# Side-chain edits in a nanobody against a hemerythrin-like protein

The target is a hemerythrin-like domain-containing protein from Bacteroidota.

Target sequence: MNNPIHILLDEHAVLLKAVESSHMLQKVTDDTSYRNLLHDVILFFRNFTETYHHPKEEDFLYPLLRNRSENMNEKFIKEICDNHEDFKSLMADTENFYVSYNFKMLRSTFGAYLKLMKDHILRENTIVLSVAEQMLTQDELKSIAQHFKNLDEKNGEKEELIKNFKKISLQFA

Starting nanobody, numbered sequentially rather than by an antibody scheme: DVQLQESGGGLVQAGGSLRLSCAASGSVDAIYMMGWWRQAPGKEREFVARINYKRKIKLADSVKGRFTISIDSAENTLALQMNRLKPEDTAVYYCFALAEDQYWGQGTQVTVSS

In silico complex, binder last:
Amino acid sequence: MNNPIHILLDEHAVLLKAVESSHMLQKVTDDTSYRNLLHDVILFFRNFTETYHHPKEEDFLYPLLRNRSENMNEKFIKEICDNHEDFKSLMADTENFYVSYNFKMLRSTFGAYLKLMKDHILRENTIVLSVAEQMLTQDELKSIAQHFKNLDEKNGEKEELIKNFKKISLQFA
Amino acid sequence: DVQLQESGGGLVQAGGSLRLSCAASGSVDAIYMMGWWRQAPGKEREFVARINYKRKIKLADSVKGRFTISIDSAENTLALQMNRLKPEDTAVYYCFALAEDQYWGQGTQVTVSS
């Protein structure tokens, strides 16, 4: 069985590596070079998180955990979902500063995105995915795994997003 | 870098008010968001309030209706007006700024006596 919790952990590892690589981009001092490289980087983060990763958690994982554990109480689940909305808002602001050539705010909002993304993923790894591994039944795990596969197949480009990010990341420095 | 300096903490009776200030210096034109967190002894640091560059405000549920956050952009000074204080509000209050990284002040003590 392809364990859906391991699928989410693997996607978290992709995101953490992308965050680490993007800190190298944040060191690029020439604003034009920075902006040119950033274009495909923000496309990666937006599409990977909003199309492939967060829907798996929000539509399939969190609803099952909300009913199972006091550690996943209403307040905590709201905080985690609010983080996903914060990332959407930060990305929207990043794109606005990208279009308007506001380099100081562009660097600032993308830097904030990276920091908050790292903190969020580490919190999910230690709390959310641990509870999921302890509380979900084998039948629930099989159902979630099928939903994850269907979502990835419906959208069809997750591996290409990862490949393209790795290609652009070679240009950082 | 951003440097943050809090002021305005102190001792107050329950039901009273305090106003905290946080002066920001350094790379202040790159700040996306500023806010306040607090930490009571033996507890995790807790979100209190934040305001972003568009003046969008979020308050923790525990302080809504009692606390007000504002920023004076001419002086890069963040304020937290705290009304109807309760003993449960006793904590060290930290100013934070969010830019490409997080920056924190050293904290200011607020003590609310019963």

All structures and binding effects described here are computed, and only experiments could confirm them.

## Valine in place of Tyr32

In the binder's CDR1 loop, Tyr32 lies against target Leu90, Asp93, Met105 and Thr109 and hydrogen-bonds to Asp93. With valine, computed binding is essentially unchanged, and the starting sequence remains the working design. Val32 touches target Ser108 and Thr109, while binder Leu98 gains contact with target Leu116, which may offset the lost hydrogen bond.

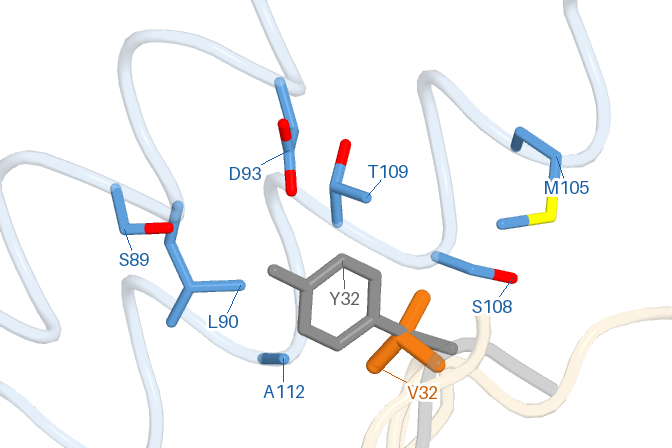
Valine (orange) in place of Tyr32 (gray), with target residues including Leu90, Asp93, Ser108 and Thr109 in blue. These views use one predicted model apiece and draw its polar contacts as dashes; only those that persist from model to model count as bonds in the text.

## Arginine in place of Tyr53, tyrosine in place of Lys58, asparagine in place of Glu100

In CDR2, Tyr53 hydrogen-bonds to target Asp93 and contacts Phe97 and Met105, while Lys58 forms a salt bridge with target Asp82. Glu100 in CDR3 only grazes the target. The variant is predicted to destabilize the complex and is dropped. It cannot be placed reliably, perhaps because an aromatic contact and a charge pair are removed together.

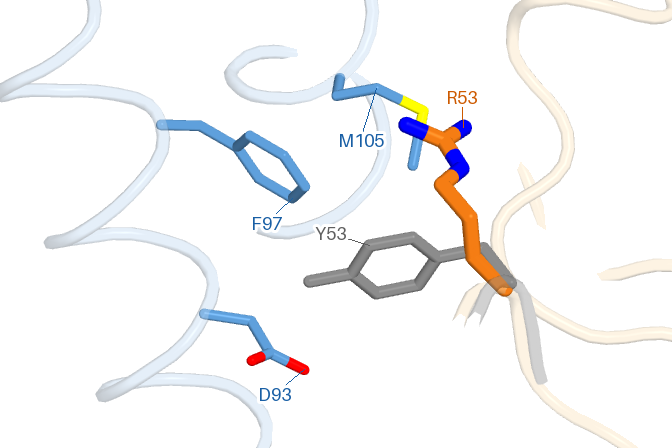
Arginine in place of Tyr53, overlaid on the working design's pose beside target Asp93, Phe97 and Met105.

## Leucine in place of Ala30, aspartate in place of Tyr32

The backbone of binder Ala30 hydrogen-bonds to target Ser108, and its CDR1 neighbor Tyr32 bonds to target Asp93. Computed binding goes down, so neither edit is kept. The new contacts are uncertain. Aspartate may be repelled by target Asp93, although the bulkier leucine could also be responsible.

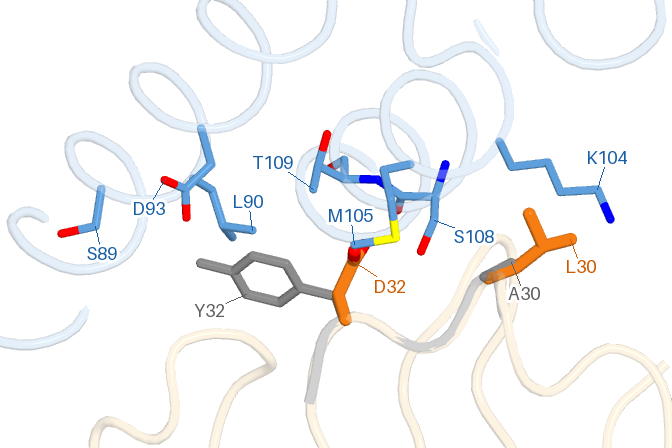
Aspartate in place of Tyr32 and leucine in place of Ala30, overlaid on the working design's pose near target Asp93, Lys104 and Ser108.

## Tyrosine in place of Asp29

Asp29 in CDR1 rests against target Lys104 and forms a salt bridge with it. This single edit lowers computed binding and is discarded. No dependable bound arrangement emerges, but a neutral ring cannot replace the charge pair, which is the likely cost.

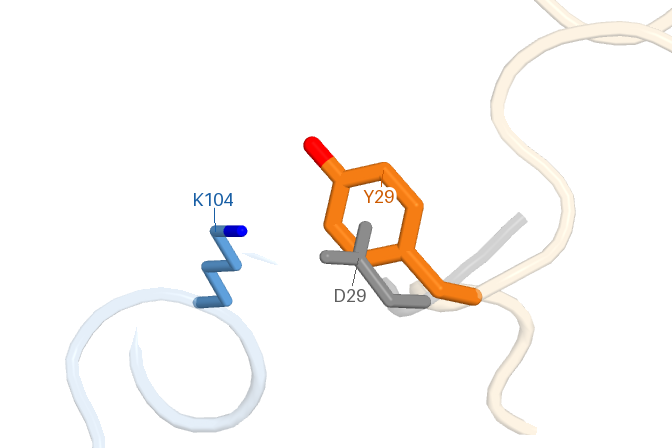
Tyrosine in place of Asp29, beside target Lys104.

## Glutamine in place of Tyr32, asparagine in place of Tyr53, glutamine in place of Glu100

Both binder tyrosines hydrogen-bond to target Asp93 and cover nearby nonpolar side chains, whereas binder Glu100 is peripheral. Together the edits are predicted to destabilize the complex, and the working design stands. The variant's position is unresolved. Amides can still form hydrogen bonds but probably cover target Leu90 and Phe97 less well than rings.

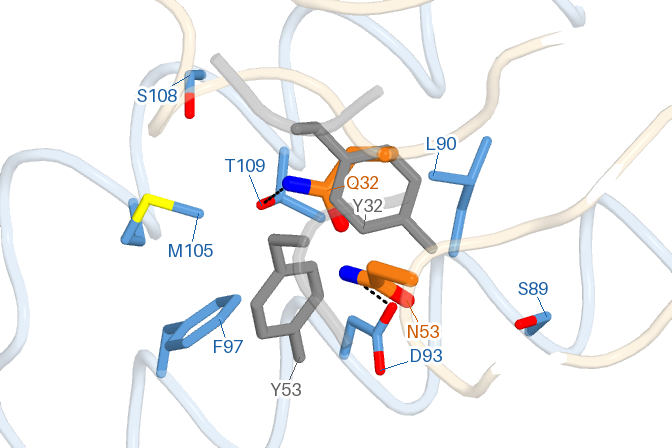
Glutamine in place of Tyr32 and asparagine in place of Tyr53, near target Leu90, Asp93 and Phe97.

## Serine in place of Ala99

Ala99 in CDR3 lightly brushes target Ser108, Gly111 and Ala112. Computed binding goes up sharply with serine, and this variant becomes the working design.

Ser99 makes a backbone-to-backbone hydrogen bond with target Ala112. Binder Leu98 also reaches target Leu116, while binder Tyr53 loses contact with target Met105. Because the new bond does not use the serine hydroxyl, the benefit may come from a change in how the loop sits against the target helix.

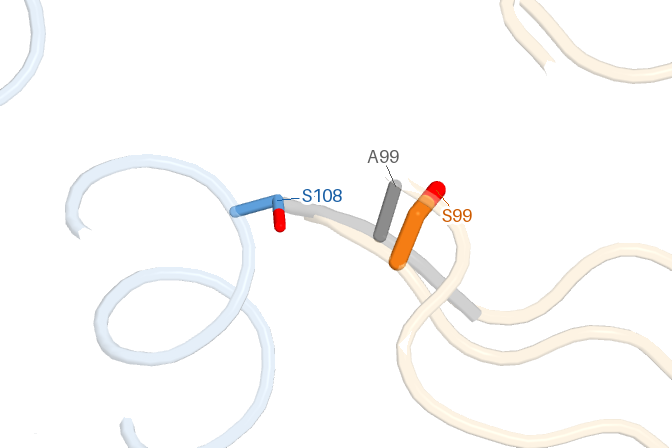
Serine in place of Ala99, beside target Ser108.

## Leucine in place of Lys58, threonine in place of Ser99, glutamine in place of Glu100

On the binder, Lys58 pairs with target Asp82, Ser99 bonds to target Ala112, and Glu100 makes only glancing contact. A large drop in computed binding rules the variant out. Its binding geometry is uncertain; the missing positive charge and crowding by the branched threonine are both plausible causes.

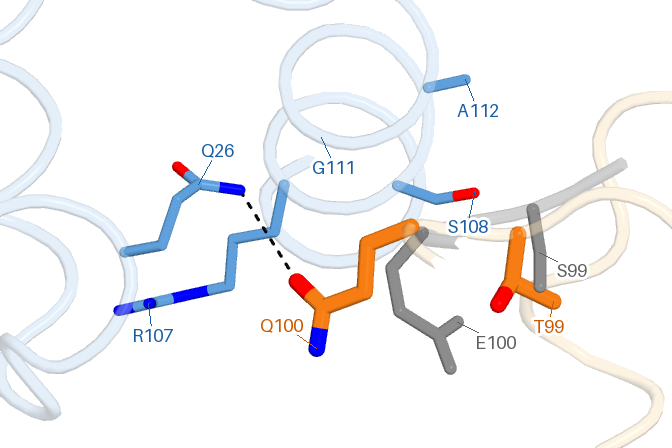
Glutamine in place of Glu100 and threonine in place of Ser99, near target Ser108, Gly111 and Ala112.

## Tryptophan in place of Tyr53

Binder Tyr53 now contacts target Asp93 and Phe97, with a hydrogen bond to the aspartate. Predicted stability stays about level, so tyrosine remains. Tryptophan reproduces these interactions, suggesting that either aromatic side chain with a hydrogen-bond donor suits this site.

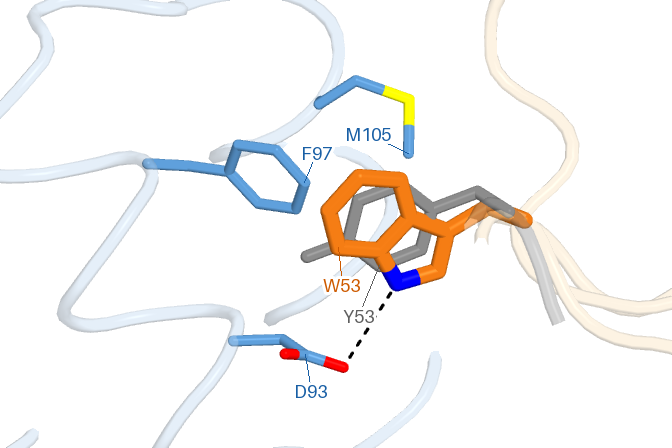
Tryptophan in place of Tyr53, with target Asp93, Phe97 and Met105.

## Tryptophan in place of Tyr32, lysine in place of Gln102

Binder Tyr32 touches target Leu90 and Thr109 and bonds to Asp93, while Gln102 in CDR3 scarcely reaches target Lys115, Leu116 and Asp119. The pair is predicted to stabilize the complex, and both edits join Ser99 in the working design.

Trp32 keeps the hydrogen bond and lies against target Ser89, Leu90 and Asp93. Lys102 rests on target Lys115 and forms a salt bridge with Asp119. The broader ring, the added charge pair or both could account for the gain.

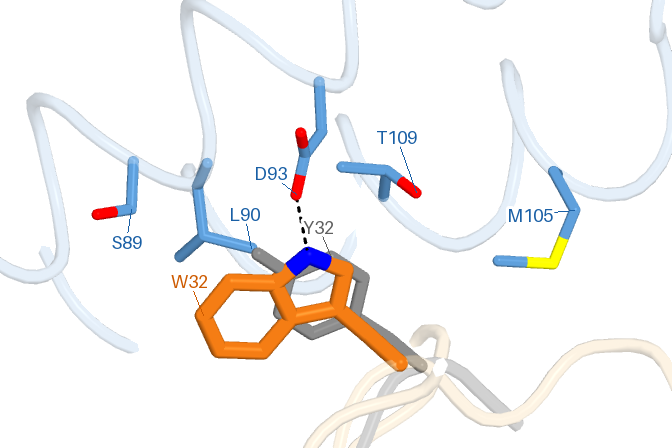
Tryptophan in place of Tyr32, among target residues including Ser89, Leu90 and Asp93.

## Phenylalanine in place of Tyr53, leucine in place of Lys54, tyrosine in place of Asp101

Target Asp93 takes a hydrogen bond from binder Tyr53 and a salt bridge from binder Lys54. In CDR3, Asp101 skims target Lys115. Computed binding falls steeply, and the edits are dropped. The variant has no trustworthy placement, but neither phenylalanine nor leucine offers Asp93 a polar partner, which may explain part of the loss.

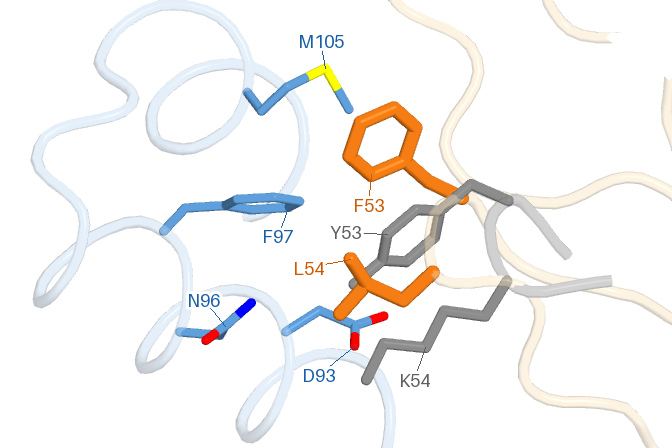
Phenylalanine in place of Tyr53 and leucine in place of Lys54, near target Asp93, Asn96 and Phe97.

## Glutamine in place of Lys54, phenylalanine in place of Leu98, glycine in place of Ser99

Binder Lys54 pairs with target Asp93, and binder Leu98 sits against target Ala112 and Leu116. Ser99 touches the target only lightly in the current working design. The combination is predicted to destabilize the complex greatly and is set aside. Its contacts cannot be assigned, leaving lost charge, an ill-fitting ring and a looser loop as possible reasons.

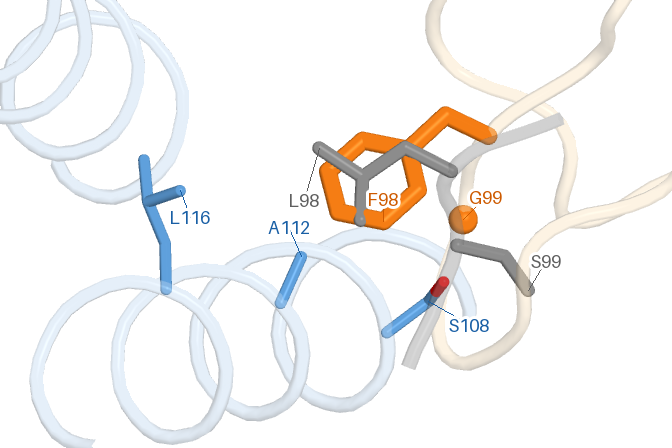
Phenylalanine in place of Leu98 and glycine in place of Ser99, with target Ser108, Ala112 and Leu116.

## Lysine in place of Arg50, histidine in place of Leu98, serine in place of Asp101

Arg50 in CDR2 forms a salt bridge with target Asp86. In CDR3, Leu98 covers target Ala112 and Leu116, and Asp101 just reaches target Lys115. Computed binding goes far down, and nothing is carried forward. No clear binding mode appears. Lysine retains the charge with less reach, and polar histidine may suit the nonpolar patch poorly.

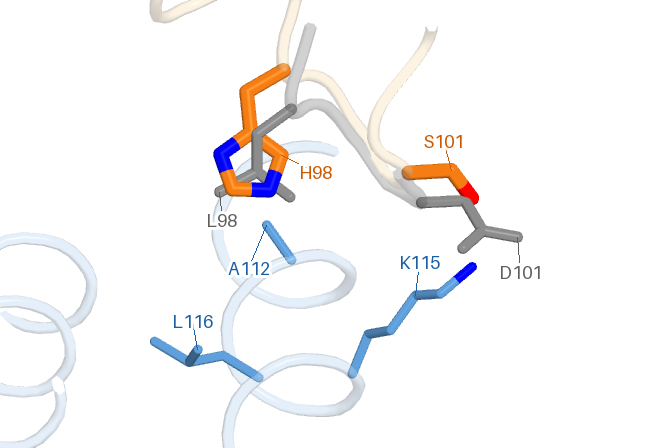
Histidine in place of Leu98 and serine in place of Asp101, with target Ala112, Lys115 and Leu116.

## Tyrosine in place of Asp29, asparagine in place of Ala30, threonine in place of Ser99

Binder Asp29 and Ala30 both contact target Lys104, the former through a salt bridge. Target Ser108 bonds to the Ala30 backbone and is grazed by binder Ser99. The modelled complex is much less stable, so the working design is retained.

Asn30 preserves the backbone bond and binder Glu100 gains contact with target Gly111, but Tyr29 and Thr99 hardly engage the target. Losing the salt bridge probably contributes, since Tyr29 alone is also unfavorable.

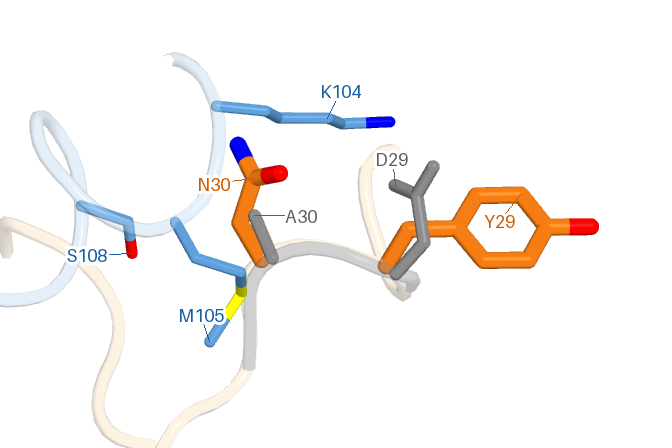
Asparagine in place of Ala30 and tyrosine in place of Asp29, with target Lys104, Met105 and Ser108.

## Glutamine in place of Met34, tryptophan in place of Tyr53, threonine in place of Ile57

Met34 in CDR1 and Ile57 in CDR2 make no consistent target contact, while binder Tyr53 engages target Asp93 and Phe97. Computed binding goes up, and all three edits enter the working design.

Trp53 keeps the tyrosine's interactions, and neither Gln34 nor Thr57 finds a steady target partner. Binder Trp32 loses its packing against target Asp93 but retains the hydrogen bond. These contacts do not explain the gain, and Trp53 alone makes little difference in the earlier design.

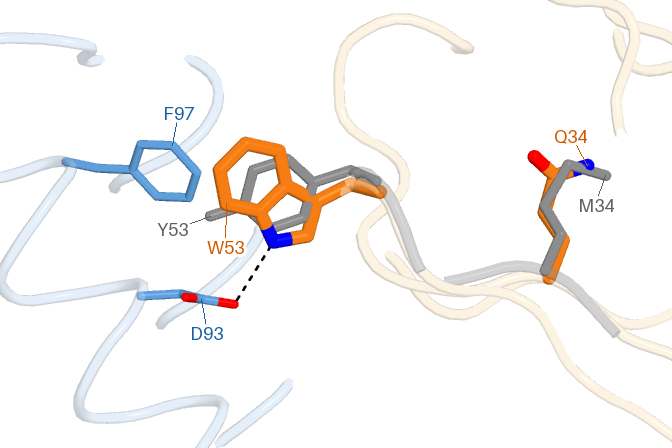
Tryptophan in place of Tyr53 and glutamine in place of Met34, with target Asp93 and Phe97.

## Tyrosine in place of Asp29, arginine in place of Lys54, glycine in place of Ser99

Binder Asp29 and Lys54 form salt bridges with target Lys104 and Asp93, respectively, and binder Ser99 lies lightly against the target helix. The edits are predicted to destabilize the complex severely and are not adopted.

Arg54 maintains its salt bridge, and Gly99 makes a backbone bond to target Ala112. However, Tyr29 loses the pairing with target Lys104, and binder Leu98 loses contact with target Leu116. Those losses may outweigh the added bond.

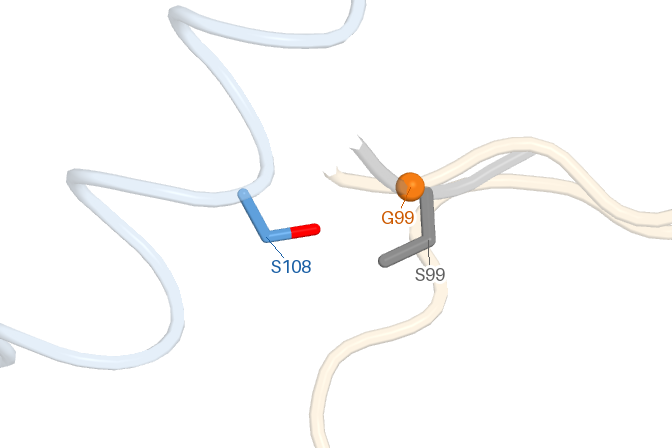
Glycine in place of Ser99, beside target Ser108.

## Threonine in place of Ile31, tryptophan in place of Leu98

Ile31 in CDR1 has marginal contact with target Met105, while binder Leu98 rests on target Ala112 and Leu116. Computed binding drops heavily, and both edits are discarded. The bound orientation is doubtful. Tryptophan may be too large for the leucine's site, though an effect of threonine cannot be excluded.

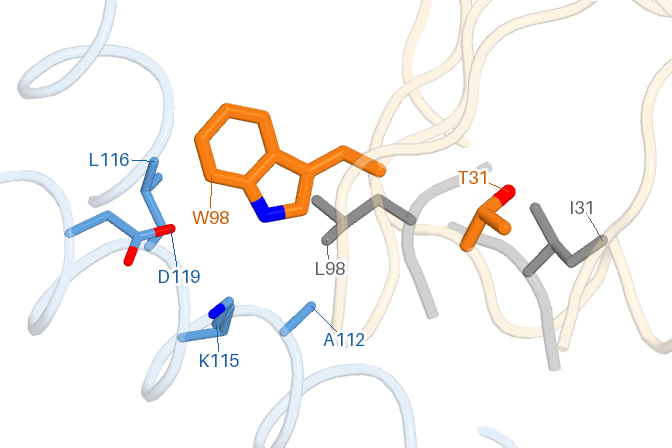
Tryptophan in place of Leu98 and threonine in place of Ile31, with target Ala112, Lys115, Leu116 and Asp119.

## Phenylalanine in place of Ile31

Binder Ile31 only brushes target Met105. With phenylalanine, computed binding goes down, so isoleucine stays.

Phe31 has no steady target contact, yet other interactions shift. Binder Trp32 gains packing against target Asp86 and Asp93, and binder Ser99 regains its bond to target Ala112. Meanwhile, target Lys104 loses its salt bridge with binder Asp29 and its contact with Ala30. Isoleucine may therefore help position CDR1.

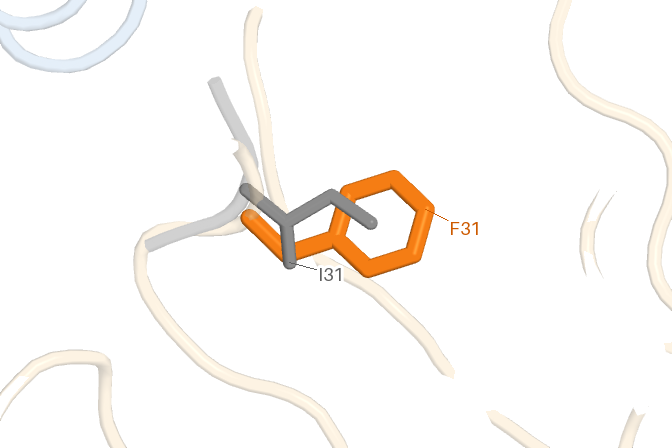
Phenylalanine in place of Ile31, with no target residue near enough to be drawn.

## Glycine in place of Leu98

Binder Leu98 supplies nonpolar contact with target Ala112 and Leu116. Removing its side chain is predicted to destabilize the complex strongly, and leucine is kept. The variant cannot be positioned with confidence; glycine probably leaves the patch uncovered and makes CDR3 more flexible.

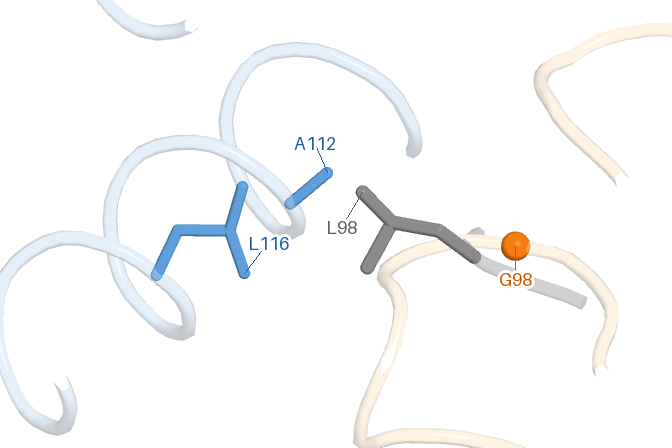
Glycine in place of Leu98, overlaid on the working design's pose beside target Ala112 and Leu116.

## The combined edits: Trp32, Gln34, Trp53, Thr57, Ser99 and Lys102

The last working design is the best overall, with computed binding far above that of the start and a confidently predicted interface.

Final sequence: DVQLQESGGGLVQAGGSLRLSCAASGSVDAIWMQGWWRQAPGKEREFVARINWKRKTKLADSVKGRFTISIDSAENTLALQMNRLKPEDTAVYYCFALSEDKYWGQGTQVTVSS

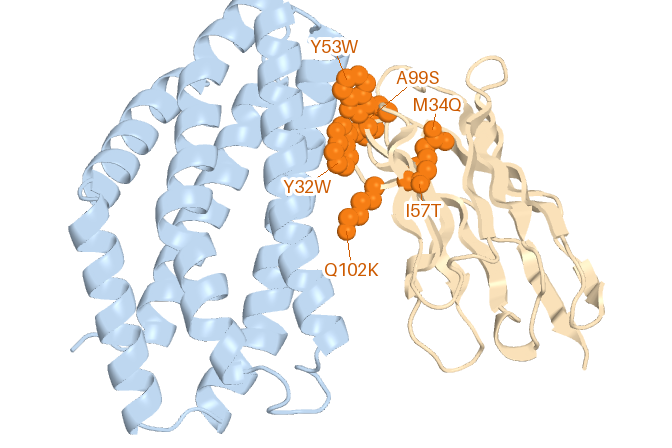
The whole final complex, with the target pale blue, the binder pale orange and side chains that differ from the start as orange spheres.

The predictions favor a binder that matches the charges along this helical surface. Positive side chains at binder positions 50, 54, 58 and 102 meet target Asp86, Asp93, Asp82 and Asp119, respectively, although binder Lys58 also lies near the like-charged target Lys78. Binder Asp29 pairs with target Lys104, and in the final model binder Asp101 pairs with target Lys115.

Around target Leu90, Asp93 and Phe97, the favored residues at binder positions 32 and 53 are aromatic hydrogen-bond donors, though valine is tolerated at 32 in the starting design. Leucine at binder position 98 suits target Ala112 and Leu116, and the backbone of binder Ala30 holds target Ser108. Serine at binder position 99 gives the only predicted gain traceable to one edit, whereas binder Gln34 and Thr57 have no demonstrated role of their own.

The predictions argue most directly against tyrosine at binder position 29, phenylalanine at 31 and glycine at 98. Aromatic residues at 98, threonine or glycine at 99, and neutral residues at 54 are also disfavored, but that evidence comes only from variants with several edits.